Q: The target is an antibiotic biosynthesis monooxygenase from Burkholderiales.

Target sequence: MPNASASDPAAPVFRVDKFVVPAEALPEVIAQIKRVHTILEKVPGCLRRRVLSQTGGAGEFNVINYIEWASADAIAAAVQLVQQQFEHEGFDPAAFMKQLGVRADMGFYSEV

Starting nanobody binder, numbered sequentially: EVQLVESGGGLVQAGGSLRLSCVASGITIERQLLAWYRQPPGNERDWVATILASSKTYADSVKGRFTVSRDNAKNTLYLQMNSLEPEDTATYYCWDDFSLIWGQGTLVTVSS

Computed backbone of the complex, before any changes:
């Protein structure tokens, strides 16, 4: 079976994590996302990074982590760097989110 | 509740092979960013392999010897380990990046 999926290997892949963040936790959550962006800033294939705050609409997600990647290979290589930094620092992202009351919907997308 | 359960570890002589399994529940692994890590005795957890869609990446120390794969029908992630060396001795963990969940681990001991 060919893995010649319709996706172009050079086509961008978008990581979009949507969060429901209690108001009192906003600065701490945003700061943490930005620390991850700093790690990714020099990673090959990490094309664009944005942290977005909700300014309108009735949806419950008030913070978005948006990362544009050159390929799925770039994502796979980069994620281990973030996880290894967390391990080295003793940082537990699941516990962090639970303690702050954050809910998340994490995923990746392709342009259609 | 999301759970990842590893199995397939054991004692094997150098040069041997093992296949590890990670059975997931509470999530569907097909679209997840999944990885294997290992923790040698007395050391930090080290990255082994990552799979995202059809993209697979490996640590240099295991490249050519280990293969990550998944069976979507069984909701199971695999790690095929060939040409095992004593340095591969570790507890092996599977990780799902989107749910931020670790498995409990399966011990692999490679004797010389």
């Amino acid at each position: 079976m060919p893995n010649a999926s319709a996706s172009d290997p050079a086509a961008p892949v978008f990581r979009v994590d949507k969060f429901v963040v209690p108001a009192e936790a906003l600065p701490e959550v945003i700061a943490q996302i930005k620390r991850v962006h700093t790690i990714l800033e020099k990673v090959p294939g990490c094309l664009r990074r944005r942290v977005l705050s909700q300014t309108g609409g009735a949806g419950e997600f008030n913070v978005i982590n948006y990362i544009e990647w050159a390929s799925a290979d770039a994502i796979a290589a980069a994620v281990q760097l973030v996880q290894q930094q967390f391990e080295h620092e003793g940082f537990d992202p699941a516990a962090f989110m639970k303690q702050l009351g954050v809910r998340a919907d994490m995923g990746f997308y392709s342009e259609v | 509740e999301v759970q990842l359960v590893e199995s397939g570890g054991g004692l094997v002589q150098a040069g041997g092979s093992l296949r590890l399994s990670c059975v997931a529940s509470g999530i569907t692994i097909e679209r997840q960013l999944l990885a294997w890590y290992r923790q040698p005795p007395g050391n930090e957890r080290d990255w082994v392999a990552t799979i995202l869609a059809s993209s697979k990446t490996y640590a240099d120390s295991v490249k050519g010897r280990f293969t990550v794969s998944r069976d979507n029908a069984k909701n199971t992630l695999y790690l095929q380990m060939n040409s095992l060396e004593p340095e591969d001795t570790a507890t092996y963990y599977c990780w799902d990046d989107f749910s931020l969940i670790w498995g409990q681990g399966t011990l692999v001991t490679v004797s010389s």

All structures and outcomes here are computed predictions, unverified by measurement.

Does S55R undermine what the starting binder already does well?

A: Yes, it is predicted to undermine binding. In the binder's CDR2 loop, Ser55 rests against target Ala72 and Asp73 and hydrogen-bonds to Asp73. Arginine forms a salt bridge instead, but loses the packing against Asp73, while binder Leu52 loses Ala72. The charge pair apparently fails to compensate. The starting design remains the template, the best so far, on which each candidate is built.

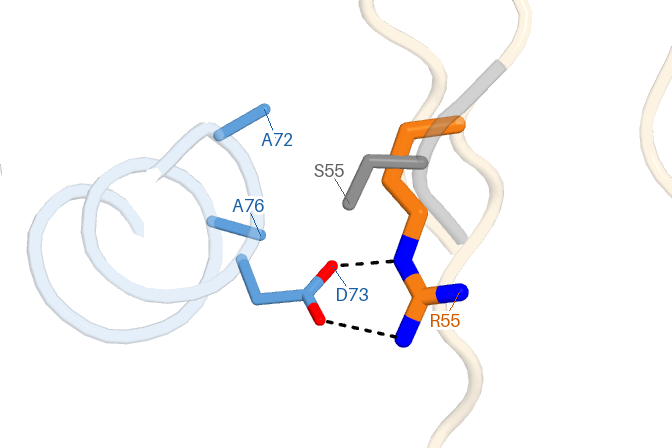
S55R near target Ala72, Asp73 and Ala76, with the old side chain gray, the new one orange and target residues blue. In every panel, a dashed line is a polar contact in that particular model; the discussion ignores those that don't recur across predictions.

Q: Could L100V give the binder a tighter hold?

A: No, the modelled hold is looser. Leu100 in CDR3 lies against target Pro93 and Ala94, whereas the shorter valine reaches only Pro93. Contacts also shift elsewhere, so lost reach may be only part of the explanation.

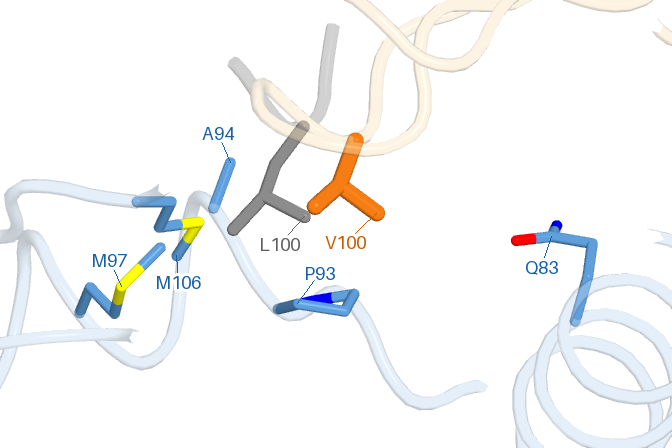
L100V with target Pro93, Ala94, Met97 and Met106.

Q: What is the predicted consequence of L52E?

A: Decline. Leu52 in CDR2 covers a hydrophobic patch formed by target Ala72, Ile75 and Phe108. Glutamate keeps only Phe108, and its charge probably suits that surface poorly.

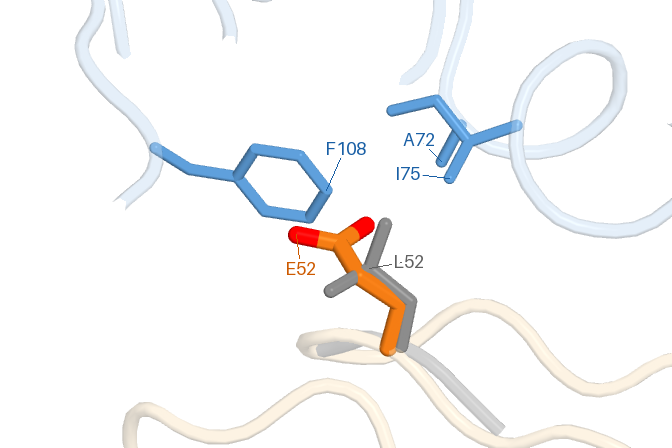
L52E with target Ala72, Ile75 and Phe108.

Q: Is there any reason to worry about L33D/D97I?

A: Yes, predicted binding is far worse. In the template, Leu33 in CDR1 and Asp97 in CDR3 touch target Val79, and Asp97 forms a salt bridge with target Arg15. The candidate cannot be placed reliably, so its contacts are unknown. Adding charge beside Val79 and removing the partner of Arg15 could both hurt.

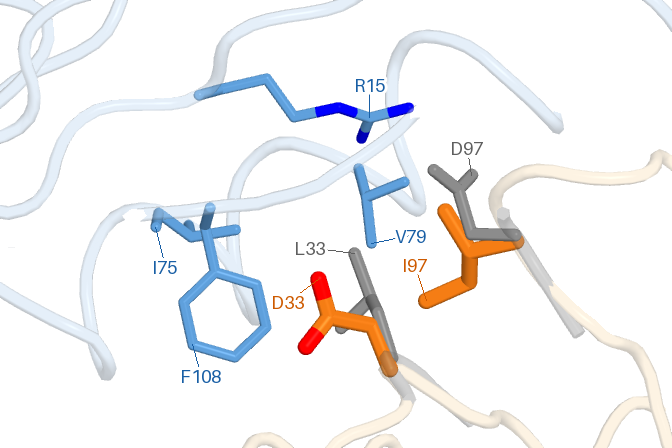
L33D/D97I laid onto the template's pose, with target Arg15, Ile75, Val79 and Phe108.

Q: What would you expect from S54G/F98L?

A: Stronger binding, probably. Position 54 in CDR2 makes no lasting target contact either way. In CDR3, Leu98 meets the same target strand residues as phenylalanine: Arg15, Met106, Gly107 and Phe108. The contacts don't explain the gain, and neither mutation can take sole credit. Both enter the template.

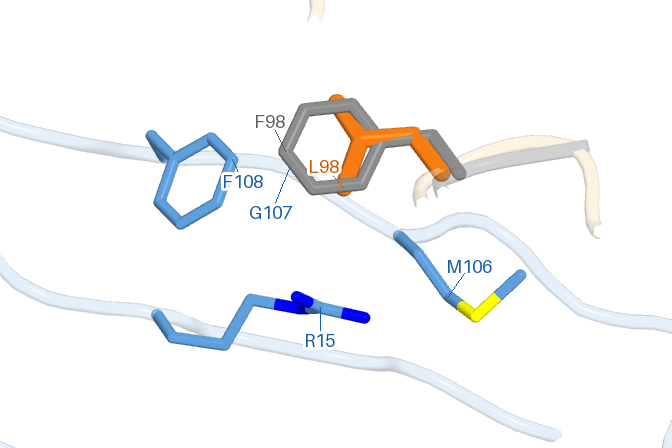
F98L with target Arg15, Met106, Gly107 and Phe108.

Q: Does L33E/L52I undermine this new template?

A: Yes, severely, according to the prediction. Binder Glu33 still touches target Val79 and Phe108, as leucine does, but puts a charge against nonpolar side chains, which is usually costly. Binder Ile52 also loses target Ala72, and framework Trp102 loses target Gln83.

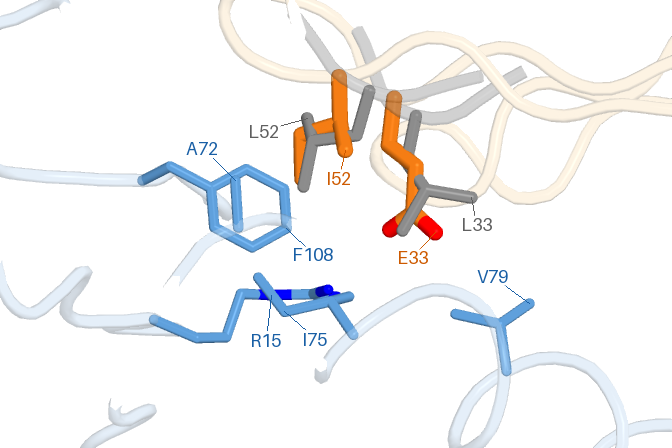
L33E/L52I with target Ala72, Ile75, Val79 and Phe108.

Q: Could L52I alone tighten the hold?

A: No, the predicted hold stays similar. Isoleucine keeps leucine's contacts with target Ala72, Ile75 and Phe108 and adds Ala76. That points to L33E as the likely source of the previous drop. The template keeps Leu52.

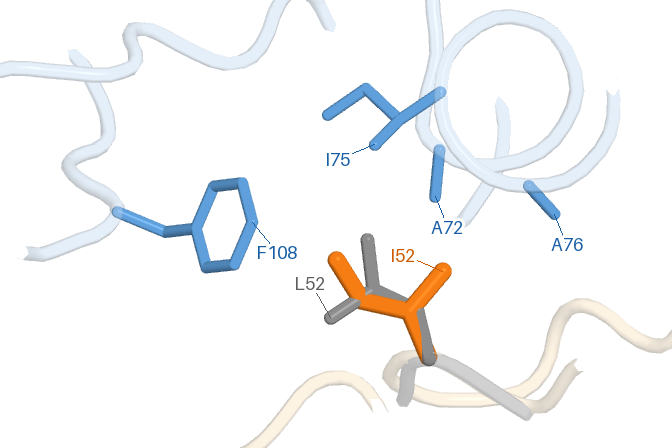
L52I with target Ala72, Ile75, Ala76 and Phe108.

Q: How would you sum up S55A/L98P/L100F?

A: A steep predicted decline. Binder Ala55 cannot hydrogen-bond to target Asp73 as serine does. Binder Pro98 keeps target Met106 but gives up Arg15, Gly107 and Phe108, while binder Phe100 trades target Ala94 for Met97. Losing so much of the strand surface plausibly matters, though the effects cannot be separated.

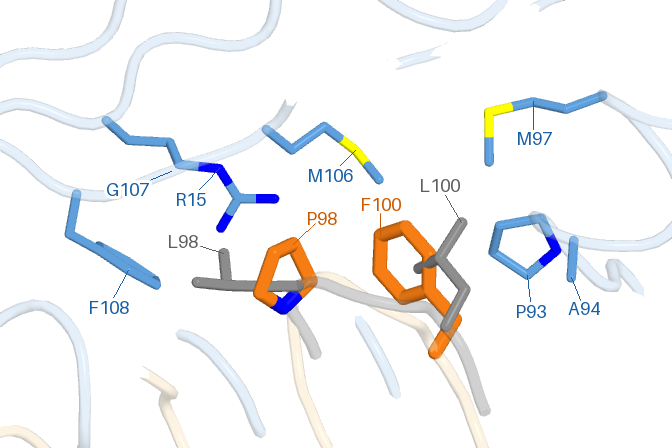
L98P/L100F with target Arg15, Pro93, Met97, Met106 and Phe108.

Q: Should I worry about R31M?

A: No, it seems to leave predicted binding alone. Arg31 in CDR1 only grazes target Phe108, and methionine just brushes Phe108 and target Ala6. The position looks peripheral, and the template is unchanged.

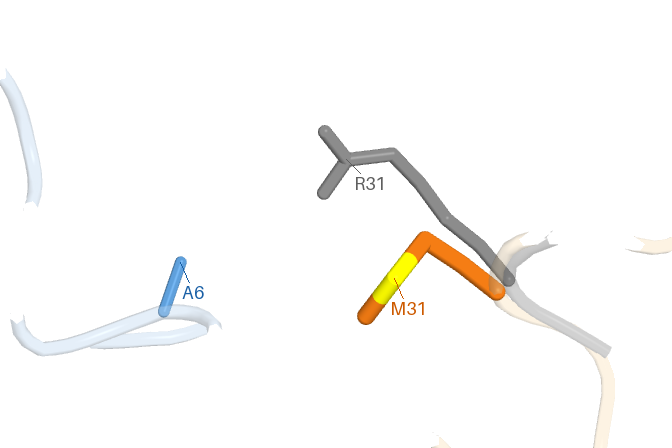
R31M with target Ala6.

Q: What should I expect with T50V/T57K/L98I?

A: Expect weaker binding. In CDR2, Val50 and Lys57 both preserve contact with target Ala76, and Val50 adds target Val79. Binder Ile98, however, loses target Arg15. Branching nearer the backbone may fit less well there, but any of these mutations could contribute.

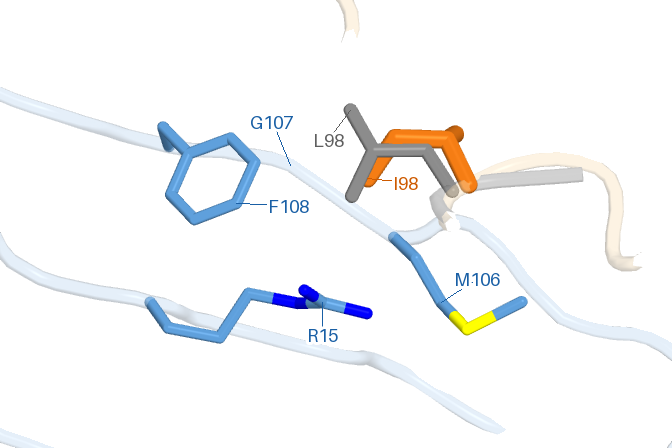
L98I with target Arg15, Met106, Gly107 and Phe108.

Q: Does L52I/A53M/D97N undermine the template's strengths?

A: No, it is predicted to build on them. Binder Ile52 covers the same patch as leucine. Ala53 in CDR2 has no stable contact, whereas methionine reaches target Val13 and Ala72. Binder Asn97 replaces the salt bridge to target Arg15 with a hydrogen bond and touches target Val79. Broader hydrophobic coverage may help, but the credit belongs to the combination, which becomes the template.

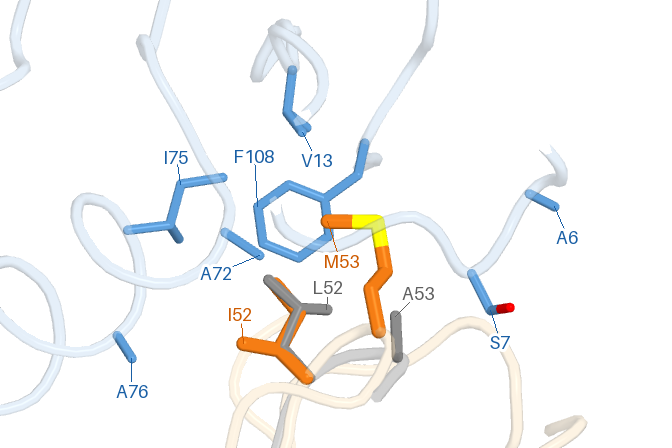
L52I/A53M with target Val13, Ala72, Ile75 and Phe108.

Q: Could W95Y/L98F give a tighter hold?

A: No, a much looser one is predicted. Trp95 in CDR3 sits against Val79 and Gln83 on a target helix, while the smaller tyrosine only skims target Gln83 and Pro93. Binder Phe98 retains leucine's partners, but Asn97 and Leu100 lose target Val79 and Met106, respectively. The loop may need tryptophan's broad ring, although that mutation isn't isolated.

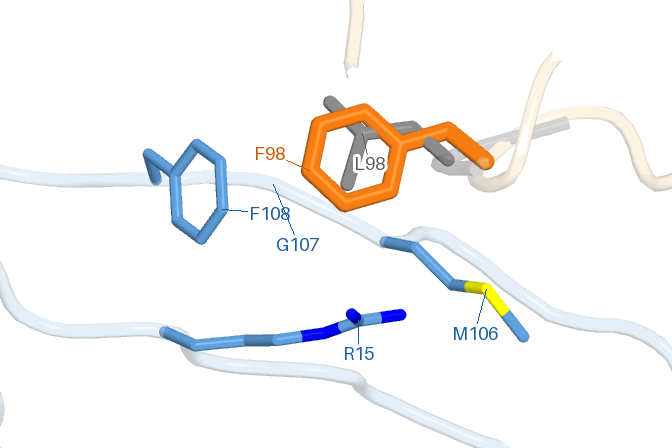
L98F with target Arg15, Met106, Gly107 and Phe108.

Q: What is the prediction for K56L?

A: Improvement. Neither lysine nor leucine at this CDR2 position touches the target consistently, and neighbouring Ser55 loses its packing against target Ala72 and Asp73 while keeping its hydrogen bond. The contacts leave the gain unexplained. Leu56 joins the template.

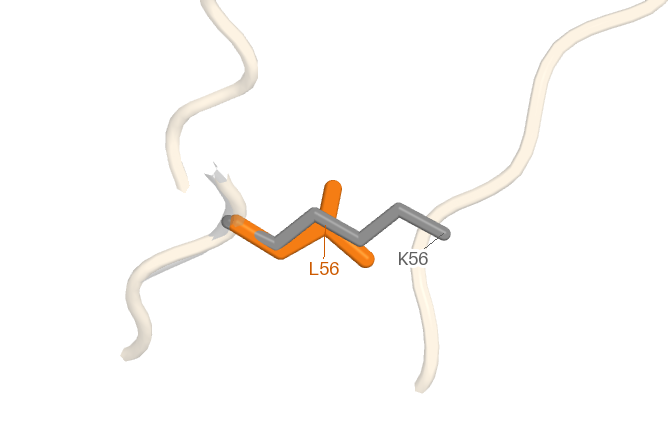
K56L, with no target residue near enough to draw.

Q: Is there cause for concern in reverting with I52L?

A: Yes, binding is predicted to worsen. Both side chains touch target Ala72, Ile75 and Phe108. Elsewhere, binder Ser55 regains Ala72 and framework Glu44 stops packing against target His88. Leucine and isoleucine are about equal in the earlier template, so the preference seems to depend on the surrounding mutations.

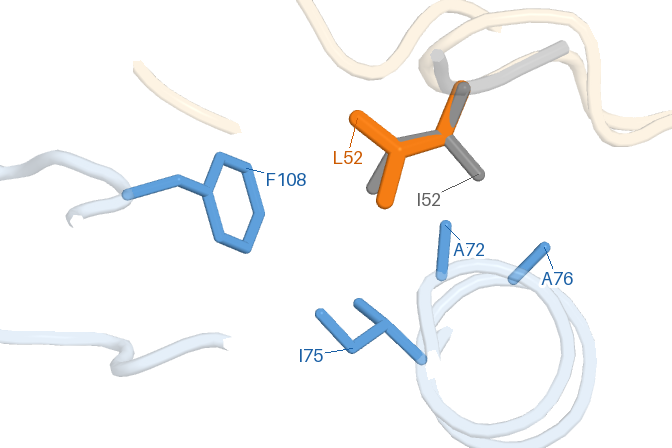
I52L with target Ala72, Ile75, Ala76 and Phe108.

Q: What would you expect of N97D/L98I/L100H?

A: Expect far weaker binding. Binder Asp97 restores the salt bridge with target Arg15, but Ile98 loses target Gly107, and His100 loses target Ala94 and Met106. Framework contacts with target Gln84 and His88 also diminish. Together, these losses apparently outweigh anything the charge pair offers.

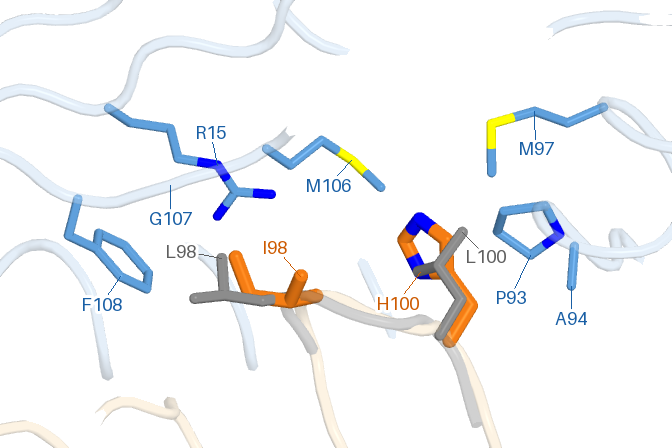
L98I/L100H with target Pro93, Ala94, Met106, Gly107 and Phe108.

Q: Does L33F undermine what the template does well?

A: Yes, computed binding falls. Phenylalanine keeps leucine's contacts with target Val79 and Phe108 and adds Ile75 and Ala76. Yet binder Thr50 loses Ala76, and binder Glu44 no longer rests on target His88. The larger ring may crowd its neighbours, so more contact need not mean a better fit.

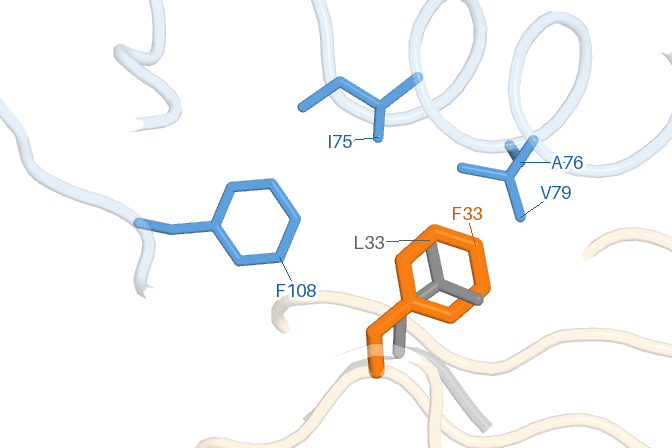
L33F with target Ile75, Ala76, Val79 and Phe108.

Q: Could I52T strengthen the grip?

A: No, the modelled grip loosens. Isoleucine sits against target Ala72, Ile75 and Phe108, whereas threonine makes only glancing contact with Ala72, Ala76 and Phe108. It is probably too small and polar for this patch.

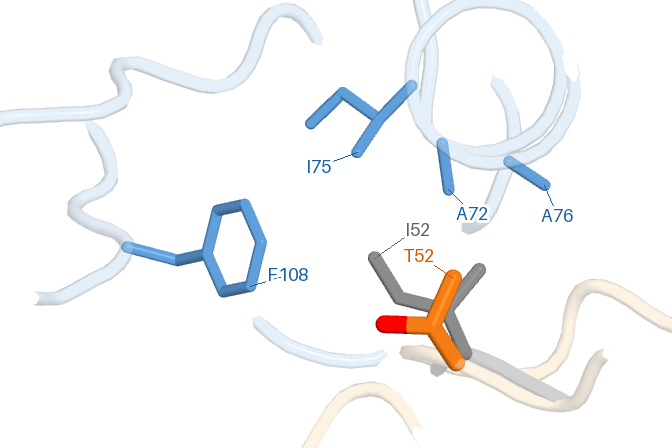
I52T with target Ala72, Ile75, Ala76 and Phe108.

Q: Briefly, what does S55R/T57R/L98W do?

A: It brings a large predicted decline. Binder Arg55 forms a salt bridge with target Asp73, and Arg57 lies along target Ala76 and Ala77. Binder Trp98 hydrogen-bonds to the backbone of target Met106 but loses Phe108. Framework Arg45 and Trp47 lose their backbone hydrogen bonds to target Gln84, suggesting that the added bulk shifts how the binder sits.

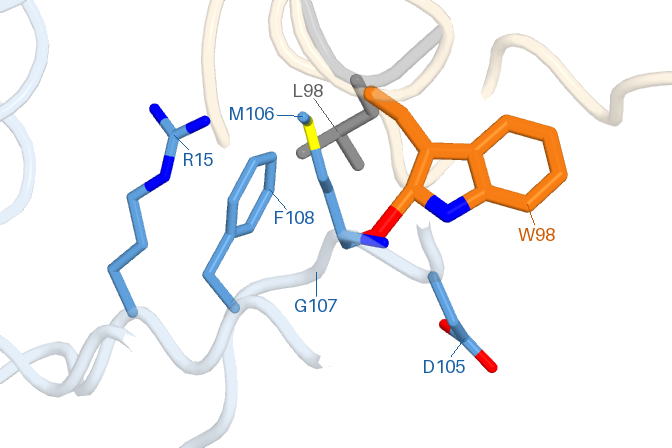
L98W with target Arg15, Met106, Gly107 and Phe108.

Q: Should L100Q worry me?

A: Yes, binding is expected to weaken. Binder Leu100 spans target Pro93, Ala94 and Met106, while glutamine keeps only Pro93, probably because its polar amide suits that surface poorly. The framework also loses hydrogen bonds to target Gln84 and packing against His88.

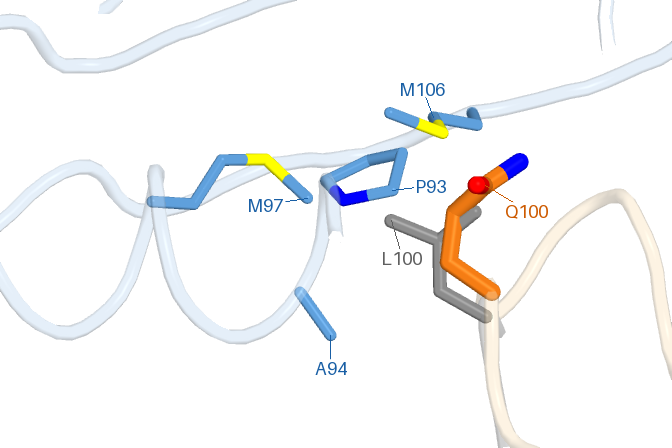
L100Q with target Pro93, Ala94, Met97 and Met106.

Q: Which candidate is best overall?

A: The one carrying L52I/A53M/S54G/K56L/D97N/F98L. It is predicted to bind far better than the start, with a confidently modelled interface.

Its sequence: EVQLVESGGGLVQAGGSLRLSCVASGITIERQLLAWYRQPPGNERDWVATIIMGSLTYADSVKGRFTVSRDNAKNTLYLQMNSLEPEDTATYYCWDNLSLIWGQGTLVTVSS

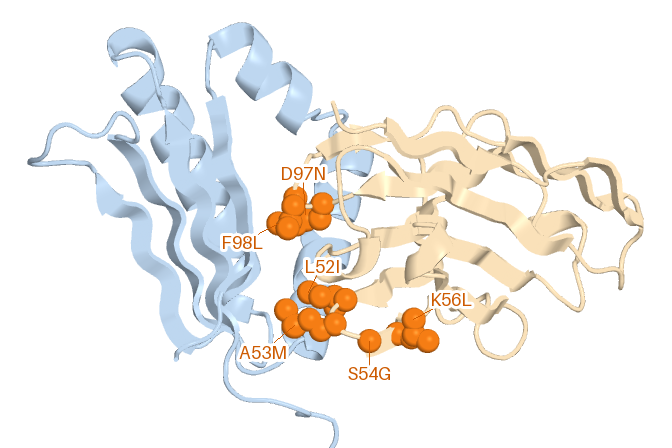
The final complex, with the target pale blue, the binder pale orange and side chains that differ from the start as orange spheres.

Q: So what does this target want from a binder?

A: The predictions favor medium-sized hydrophobic side chains around target Phe108 and the nearby helix, supplied by binder Leu33, Ile52, Met53 and Leu98. They also favor binder Leu100 across target Pro93, Ala94 and Met106, and probably Trp95 against target Val79 and Gln83.

Among polar contacts, the favored design uses neutral Ser55 and Asn97 to hydrogen-bond to target Asp73 and Arg15, while framework Tyr37, Glu44, Arg45 and Trp47 line the target helix from Gln80 to His88. Binder Met53, Gly54, Asn97 and Leu98 are supported only in combinations, and Leu56 helps without steady contact.

The predictions argue against acidic residues at binder positions 33 and 52, phenylalanine at 33, shorter or polar side chains at 52 and 100, and gaining a salt bridge at the expense of packing.